# Reshaping a minibinder's interface with collagen XII

The target was the laminin G-like domain of the chicken collagen alpha-1(XII) chain.

Target sequence: GFKMLESYNLTEKHFASVQGVSLESGSFPSYVAYRLHKNAFVSQPIREIHPEGLPQAYTIIMLFRLLPESPSEPFAIWQITDRDYKPQVGVVLDPGSKVLSFFNKDTRGEVQTVTFDNDEVKKIFYGSFHKVHIVVTSSNVKIYIDCSEILEKPIKEAGNITTDGYEILGKLLKGDRRSATLEIQNFDIVCSP

Starting minibinder: GEEEKRRRRAERGAELLSRFLREADDIYDKEDIFFLYFLVQQFKNDNPEVARIAKALIDEIQR

A model of the two together, with the target as the first chain:
């Protein structure tokens, strides 16, 4: 699997080198979380994290909380772009409508989106830490909130990603370098459903 | 109920599009395509007008 926070230098030793990030207490006093402020820009070249791209099936695991001061604008908590910053894969949160979306490109290169707007999903927007699992296969996307299965939705088979672009945390979808304000305690991508 | 939730989602779409148009001042960037695709996908059923305008803007940028 991939230890994503280490790839972004979101560690106790290195967080100070990352623009707009501070160290905070996590879900329990013995844990730490990394707060992205509105001026954060947390990005790495894809080849530093996923030089061979993404596997056909994987699970995205995030333990985070969204802060109340975060702008009421949609943002990608995680995304992979091409070198021109055009999106290829990611997870979008919209605090205004309290939905979570997964997007990628199908084999024809067209963006496809799966959106989860169940009442259980709304809980991730109220300022407390939540664990989110997003299980992606060739035919579906399944979401778990706090280890409870919420819903499964179909997708078309994914195409390959290009690896000459960027992998970015927390960026607002609109084209400037503004960030949602959130705290991330854990972020892993596991190469299995 | 459900009609109220749909109305609120439609209003969200209109709010997001209106803010975008005001801030863009007729200057649209290729990097805004992601935001516009989000509007198309999220609001195609709840506010077709928002989705239609967003799609037209995508087409203009990609021309």
């Amino acid at each position: 699997g991939f230890k994503m926070l280490e790839s972004y230098n979101l560690t106790e030793k290195h967080f100070a080198s990352v623009q707009g990030v501070s160290l905070e207490s996590g879900s329990f006093p013995s844990y730490v979380a990394y707060r992205l402020h509105k001026n954060a820009f947390v990005s790495q070249p894809i080849r530093e994290i996923h030089p061979e791209g993404l596997p056909q099936a994987y699970t995205i695991i995030m333990l985070f909380r969204l802060l109340p001061e975060s702008p009421s604008e949609p943002f990608a908590i995680w995304q992979i772009t091409d070198r021109d910053y055009k999106p290829q894969v990611g997870v979008v949160l919209d605090p205004g409508s309290k939905v979570l979306s997964f997007f990628n490109k199908d084999t024809r290169g067209e963006v496809q989106t799966v959106t989860f707007d169940n009442d259980e999903v709304k809980k991730i927007f109220y300022g407390s830490f939540h664990k989110v699992h997003i299980v992606v296969t060739s035919s579906n996307v399944k979401i778990y909130i706090d280890c409870s299965e919420i819903l499964e939705k179909p997708i078309k088979e994914a195409g390959n990603i290009t690896t000459d672009g960027y992998e970015i945390l927390g960026k607002l979808l609109k084209g400037d370098r503004r960030s949602a304000t959130l705290e991330i305690q854990n972020f892993d991508i596991v190469c299995s459903p | 109920g459900e009609e109220e939730k749909r109305r609120r989602r439609a209003e969200r779409g209109a709010e997001l599009l209106s803010r975008f148009l005001r801030e863009a001042d007729d200057i649209y960037d290729k990097e805004d395509i992601f935001f516009l695709y989000f509007l198309v996908q999220q609001f195609k059923n709840d506010n077709p007008e928002v989705a239609r305008i967003a799609k037209a803007l995508i087409d203009e940028i990609q021309r």

All structures and binding outcomes here were predicted from modeled complexes, and none was measured.

## Polar contacts on both helices

The first variant, Gln42Tyr, replaced a glutamine on the binder's second helix that hydrogen-bonded to the target's Ser101 and Thr115. Predicted binding was worse than for the start, which remained the working design. The variant could not be placed reliably on the target. A rigid ring probably could not reproduce the flexible amide's bonds to these strand residues.

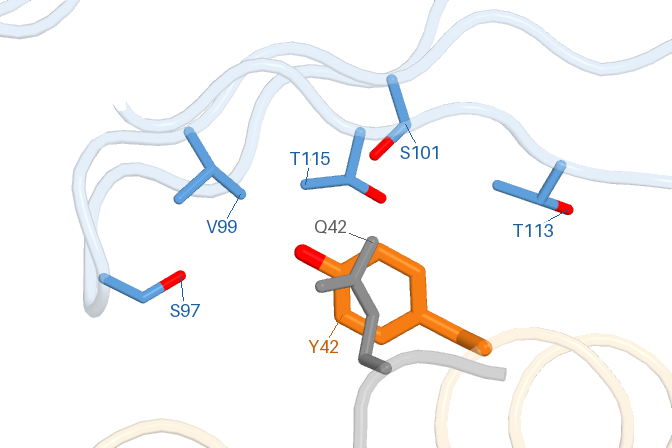
Gln42Tyr near target Ser101 and Thr115, with the old side chain gray, the new one orange and target residues blue. The close-ups each come from a single predicted structure, whose polar contacts are dashed; the discussion ignores those that don't recur across predictions.

Arg19Leu/Glu23Ile changed the first helix, where Arg19 grazed target Ser72 and Glu73, and Glu23 formed a salt bridge with target Lys174. The pair rendered the binder less potent in the prediction, and no dependable pose emerged. Removing charges that complemented the target's loops may have hurt, though the substitutions' effects could not be separated.

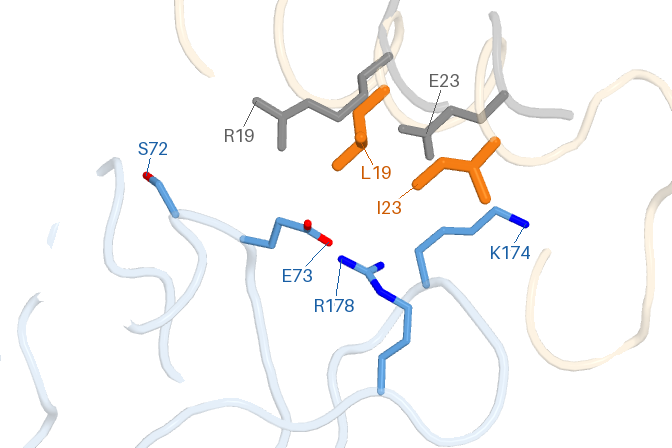
Arg19Leu/Glu23Ile beside target Ser72, Glu73 and Lys174.

## The hydrophobic center and its charged flanks

Phe38Ile replaced a second-helix ring that rested against target Pro74, Val92 and Leu173. In the model, this variant engaged the target far less strongly than the working design did, and its placement was uncertain. Isoleucine is also hydrophobic, but it is shorter and branched near the backbone, so it probably could not span the same patch.

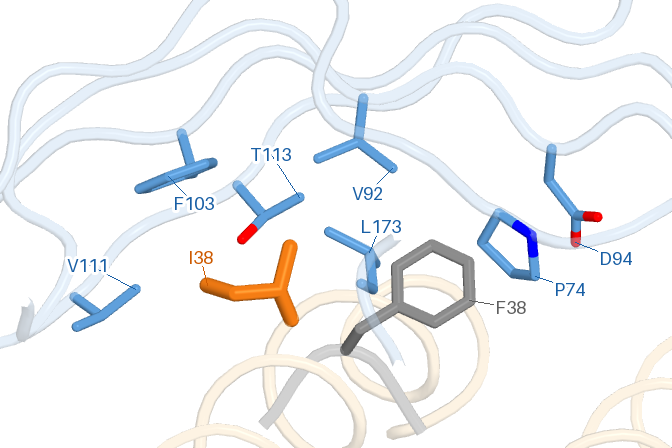
Phe38Ile among target Pro74, Val92 and Leu173.

Glu31Arg reversed a charge early in the second helix, where glutamate only brushed target Leu173 and Gly175. The prediction suggested stronger binding, and this variant became the working design. Arg31 lay against target Asp176, while the binder's Gln42 lost its packing on target Thr115. A positive charge may have suited the nearby aspartate, although no salt bridge appeared.

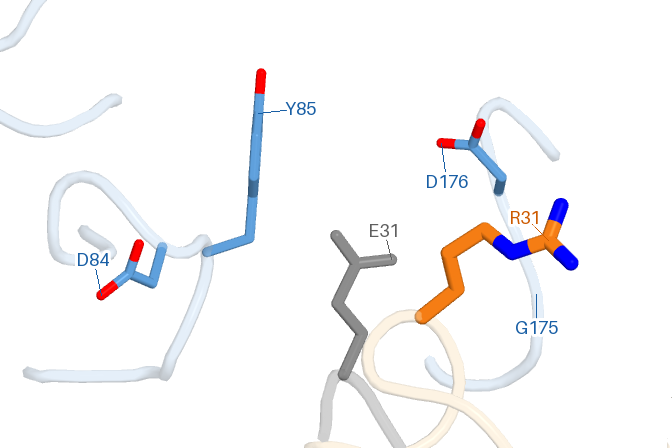
Glu31Arg near target Tyr85, Gly175 and Asp176.

Arg12Leu removed a first-helix arginine that hydrogen-bonded to the target's Ser72 backbone, formed a salt bridge with its Asp94 and touched its Gly96. With leucine introduced, predicted affinity fell sharply, and the model settled on no clear arrangement. Leucine offers neither a charge nor a side-chain hydrogen bond donor, which likely explained the loss.

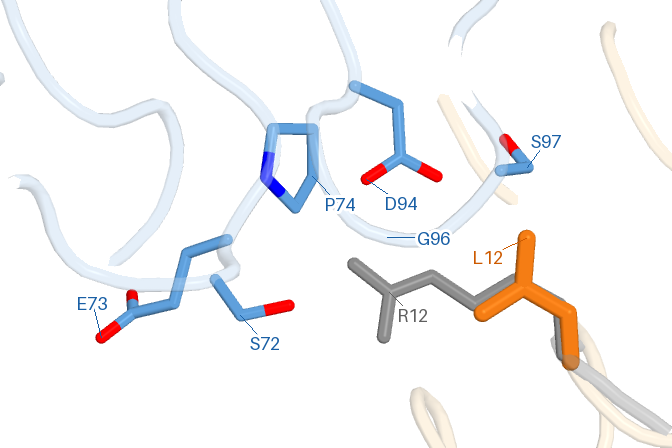
Arg12Leu, laid onto the earlier design's pose, near target Ser72, Asp94 and Gly96.

Arg31Leu put a hydrophobic side chain where arginine had met target Asp176. Against the working design, computed binding came out far worse, with no trustworthy pose. Leucine was plausibly a poor neighbor for a charged carboxylate and the polar backbone of a loop.

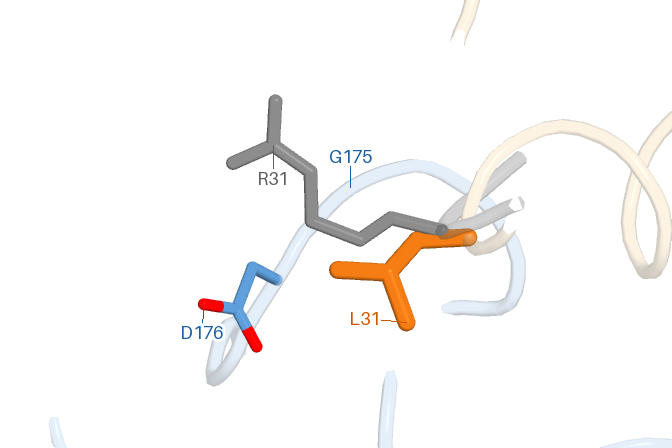
Arg31Leu beside target Gly175 and Asp176.

Phe35Val shrank a second-helix residue that nestled against target Pro74, Leu173 and Lys174. The substitution made the binder much less potent in the model and left its position unresolved. Valine was probably too short to reach both target loops, and it also tends to favor helices less than phenylalanine does.

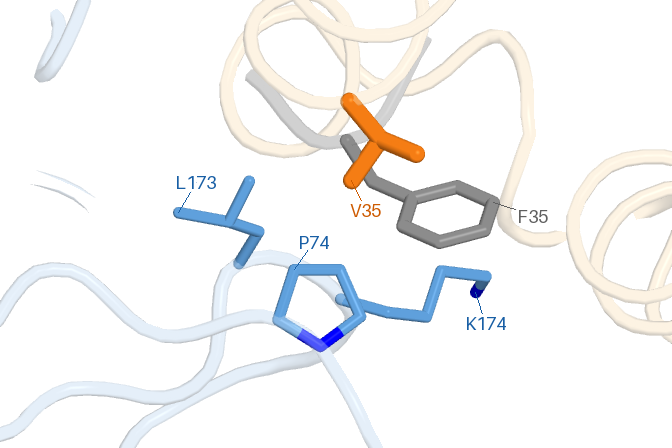
Phe35Val facing target Pro74, Leu173 and Lys174.

Arg31Asp/Phe35Ile replaced both the arginine beside target Asp176 and that same ring against target Pro74, Leu173 and Lys174. This variant was predicted to engage the target far less strongly than the working design, and it gave no reliable contacts. Asp31 may have repelled the target's aspartate, and Ile35 may have shared valine's shortcomings, but neither could be blamed alone.

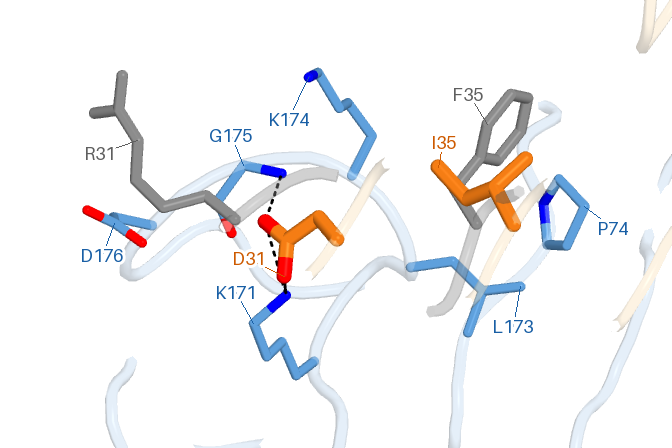
Arg31Asp/Phe35Ile near target Pro74, Leu173, Lys174 and Asp176.

## The target's strands and its Gly175 loop

Gln41Ser shortened a second-helix side chain that leaned on target Val111. The modeled variant seemed to bind less strongly than the working design. Ser41 gained a hydrogen bond to target Thr113, but the binder's Phe34 lost contact with target Val92, as did its Phe35 with target Pro74. The new bond apparently did not repay the lost packing.

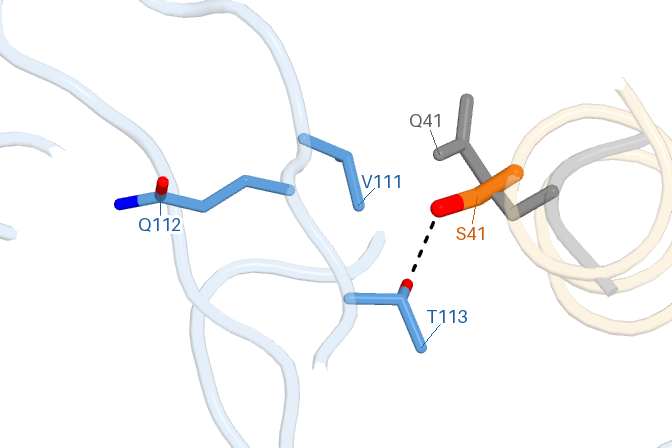
Gln41Ser beside target Val111, Gln112 and Thr113.

Asp32Asn neutralized a second-helix residue that hydrogen-bonded to the backbone of target Gly175. With asparagine in place, predicted affinity rose greatly, and the substitution joined Arg31 in the working design.

The backbone bond persisted. The binder's Tyr37 and Gln41 gained packing on target Val111 and Thr113, respectively, while its Arg9 lost a salt bridge to target Asp117. Asparagine is about the size of aspartate, but it can donate hydrogen bonds and costs less to shield from water, which may have let the helix sit more snugly.

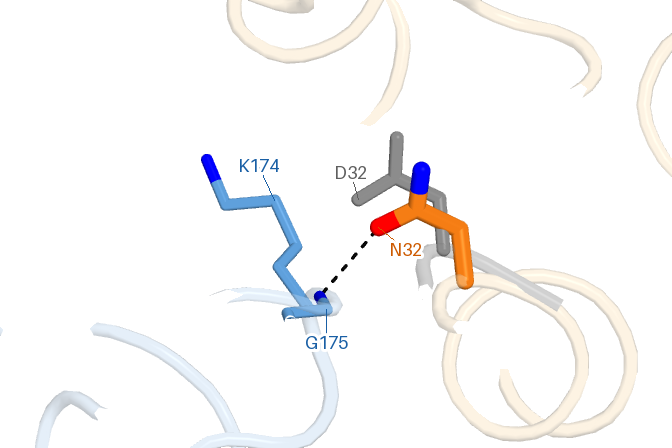
Asp32Asn next to target Lys174 and Gly175.

Asn32Val then exchanged the amide bonded to target Gly175 for a branched hydrocarbon. The predicted result was far worse than the working design, without a well-defined complex. Valine's side chain cannot hydrogen-bond, so the position seemed to need polarity as well as neutrality.

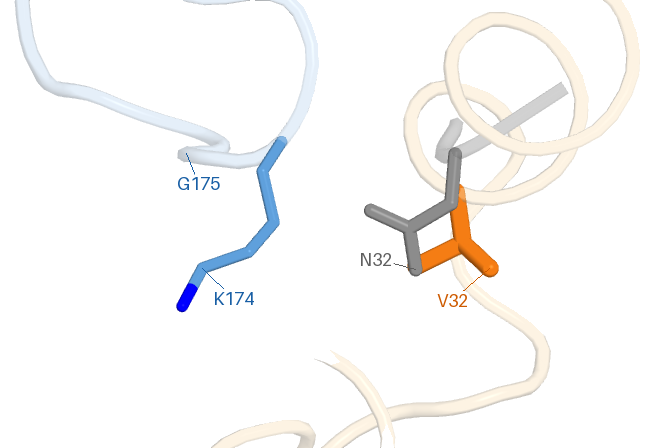
Asn32Val next to target Lys174 and Gly175.

Gln42Ala trimmed away the amide that bonded to target Ser101 and Thr115. This left the binder less potent by prediction. Ala42 made no lasting contact, and the binder's Ile33 came away from target Lys86, although its Arg9 regained the bridge to target Asp117. Since both a larger and a smaller replacement fell short, glutamine's reach and hydrogen bonding probably mattered.

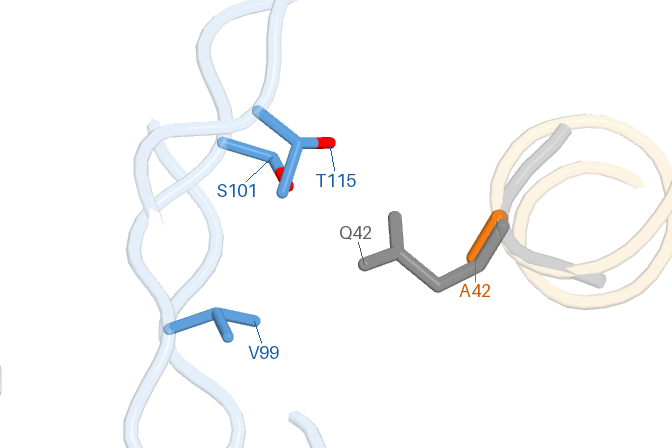
Gln42Ala opposite target Val99, Ser101 and Thr115.

## Around Tyr85, Pro87 and the other loops

Arg31Met replaced an arginine that, in this working design, rested on target Tyr85 and Gly175. The methionine variant engaged the target less strongly in the model. Met31 kept the Tyr85 contact but not the one with Gly175, and the binder's Ile33 lost target Lys86. Methionine may have mimicked arginine's long stem while lacking a useful polar tip.

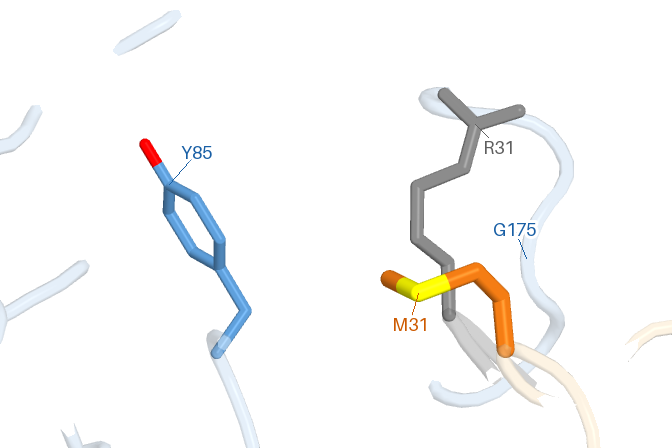
Arg31Met near target Tyr85 and Gly175.

Tyr37Phe removed the hydroxyl from a second-helix ring lying against target Pro87 and Val111. Predicted binding appeared weaker than the working design's. Phe37 retained only Val111, while the binder's Ile33 lost target Lys86 and its Phe34 lost target Gln79 and Val92. The hydroxyl may have helped seat this stretch of helix, though it had shown no hydrogen bond to the target.

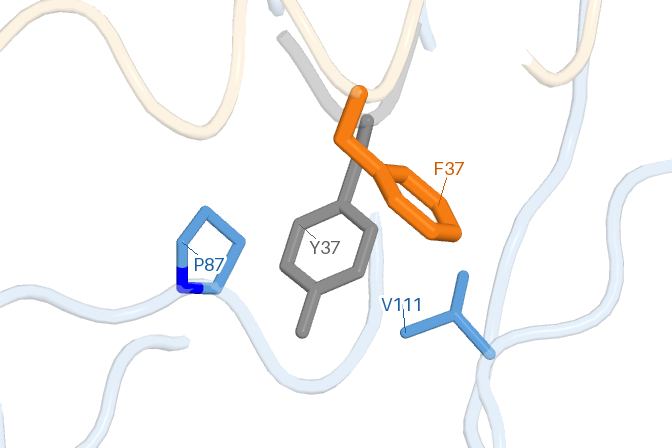
Tyr37Phe beside target Pro87 and Val111.

Arg19Val altered the first-helix arginine that skimmed target Ser72 and Glu73. With valine introduced, computed affinity held roughly steady, and the working design kept arginine. Val19 made only glancing contact with target Lys174. The binder's Glu23 lost its salt bridge to that lysine while its Arg9 gained one to target Asp117, changes that may have offset each other.

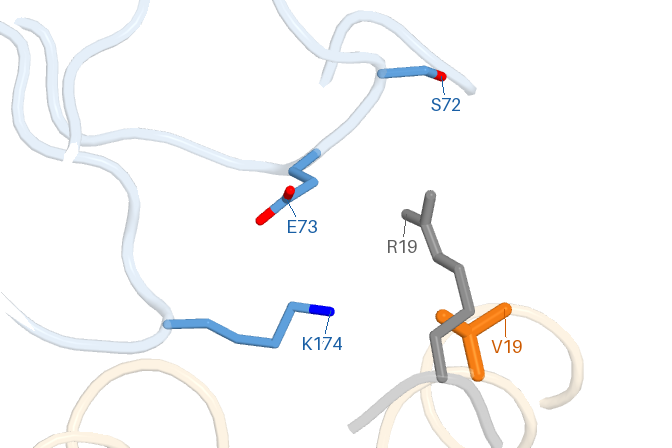
Arg19Val near target Ser72, Glu73 and Lys174.

Arg31Glu restored the starting residue in place of the arginine against target Tyr85 and Gly175. Predicted binding was better, and glutamate was carried forward. Glu31 kept that packing, hydrogen-bonded to Tyr85 and formed a salt bridge with target Arg177. The binder's Phe38 and Gln41 also reached target Phe103, while its Glu23 lost the bridge to target Lys174.

Arginine had been preferred beside the binder's Asp32, but glutamate was preferred beside Asn32. The neutral neighbor perhaps eased repulsion between adjacent acids or positioned glutamate to reach new partners.

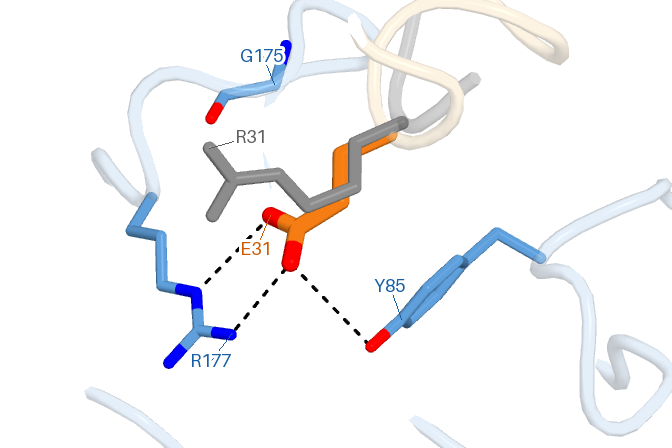
Arg31Glu among target Tyr85, Gly175 and Arg177.

Phe34Pro/Phe43Tyr changed two rings on the second helix. Phe34 had packed against target Gln79, Pro87, Val92, Phe103 and Leu173, whereas Phe43 had no consistent target partner. Together, the substitutions rendered the binder more potent in the prediction, and both were kept.

Pro34 only brushed target Gln79, Tyr85 and Leu173, and Tyr43 just reached target Asp94. The binder's Phe35 gained a backbone-to-backbone hydrogen bond with target Leu173, while its Phe38 and Gln41 lost target Phe103. Proline can be tolerated near the start of a helix, and its smaller size may have let the backbones approach. Still, the contacts did not fully explain the gain, and neither substitution was tested alone.

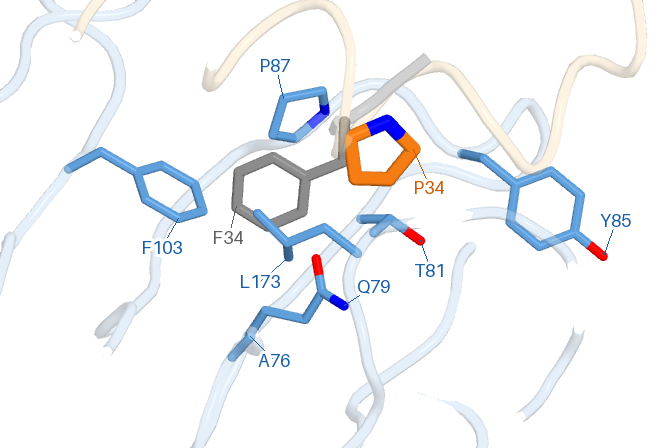
Phe34Pro near target Gln79, Tyr85, Pro87, Phe103 and Leu173.

## The whole interface

The best design overall carried Asp32Asn/Phe34Pro/Phe43Tyr, with position 31 back at glutamate. It was predicted to bind far better than the start, and its interface was modeled with confidence.

Its sequence: GEEEKRRRRAERGAELLSRFLREADDIYDKENIPFLYFLVQQYKNDNPEVARIAKALIDEIQR

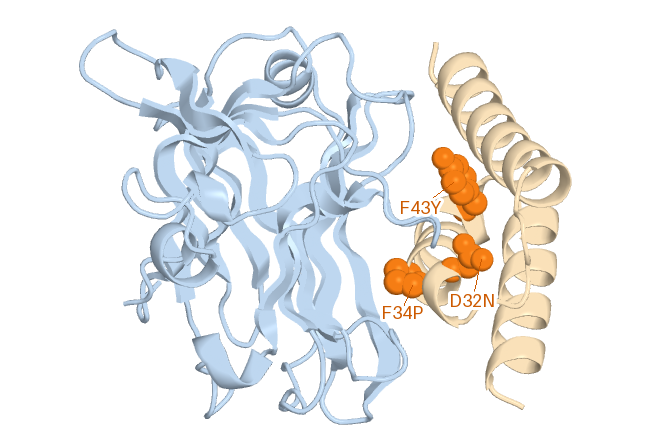
The whole complex, with the target pale blue, the binder pale orange and the side chains of Asp32Asn/Phe34Pro/Phe43Tyr as orange spheres.

The predictions favored a binder with large aromatic side chains at 35 and 38, covering the target's surface around Pro74, Val92 and Leu173. Around that center, they favored Arg12 for target Asp94 and the Ser72 backbone, a neutral amide at 32 for the target's Gly175 backbone, and Gln42 for target Ser101 and Thr115. The binder's Tyr37 and Gln41 were preferred against target Val111. Position 31 did best with a long, charged side chain, specifically a glutamate reaching target Arg177 once Asn32 was present.

The predictions disfavored smaller branched residues at 35 and 38, and hydrophobic replacements at 12, 31, 32 and 42. There was more freedom at 19, which tolerated valine, and at 34, where a well-packed ring could give way to proline, at least alongside Tyr43.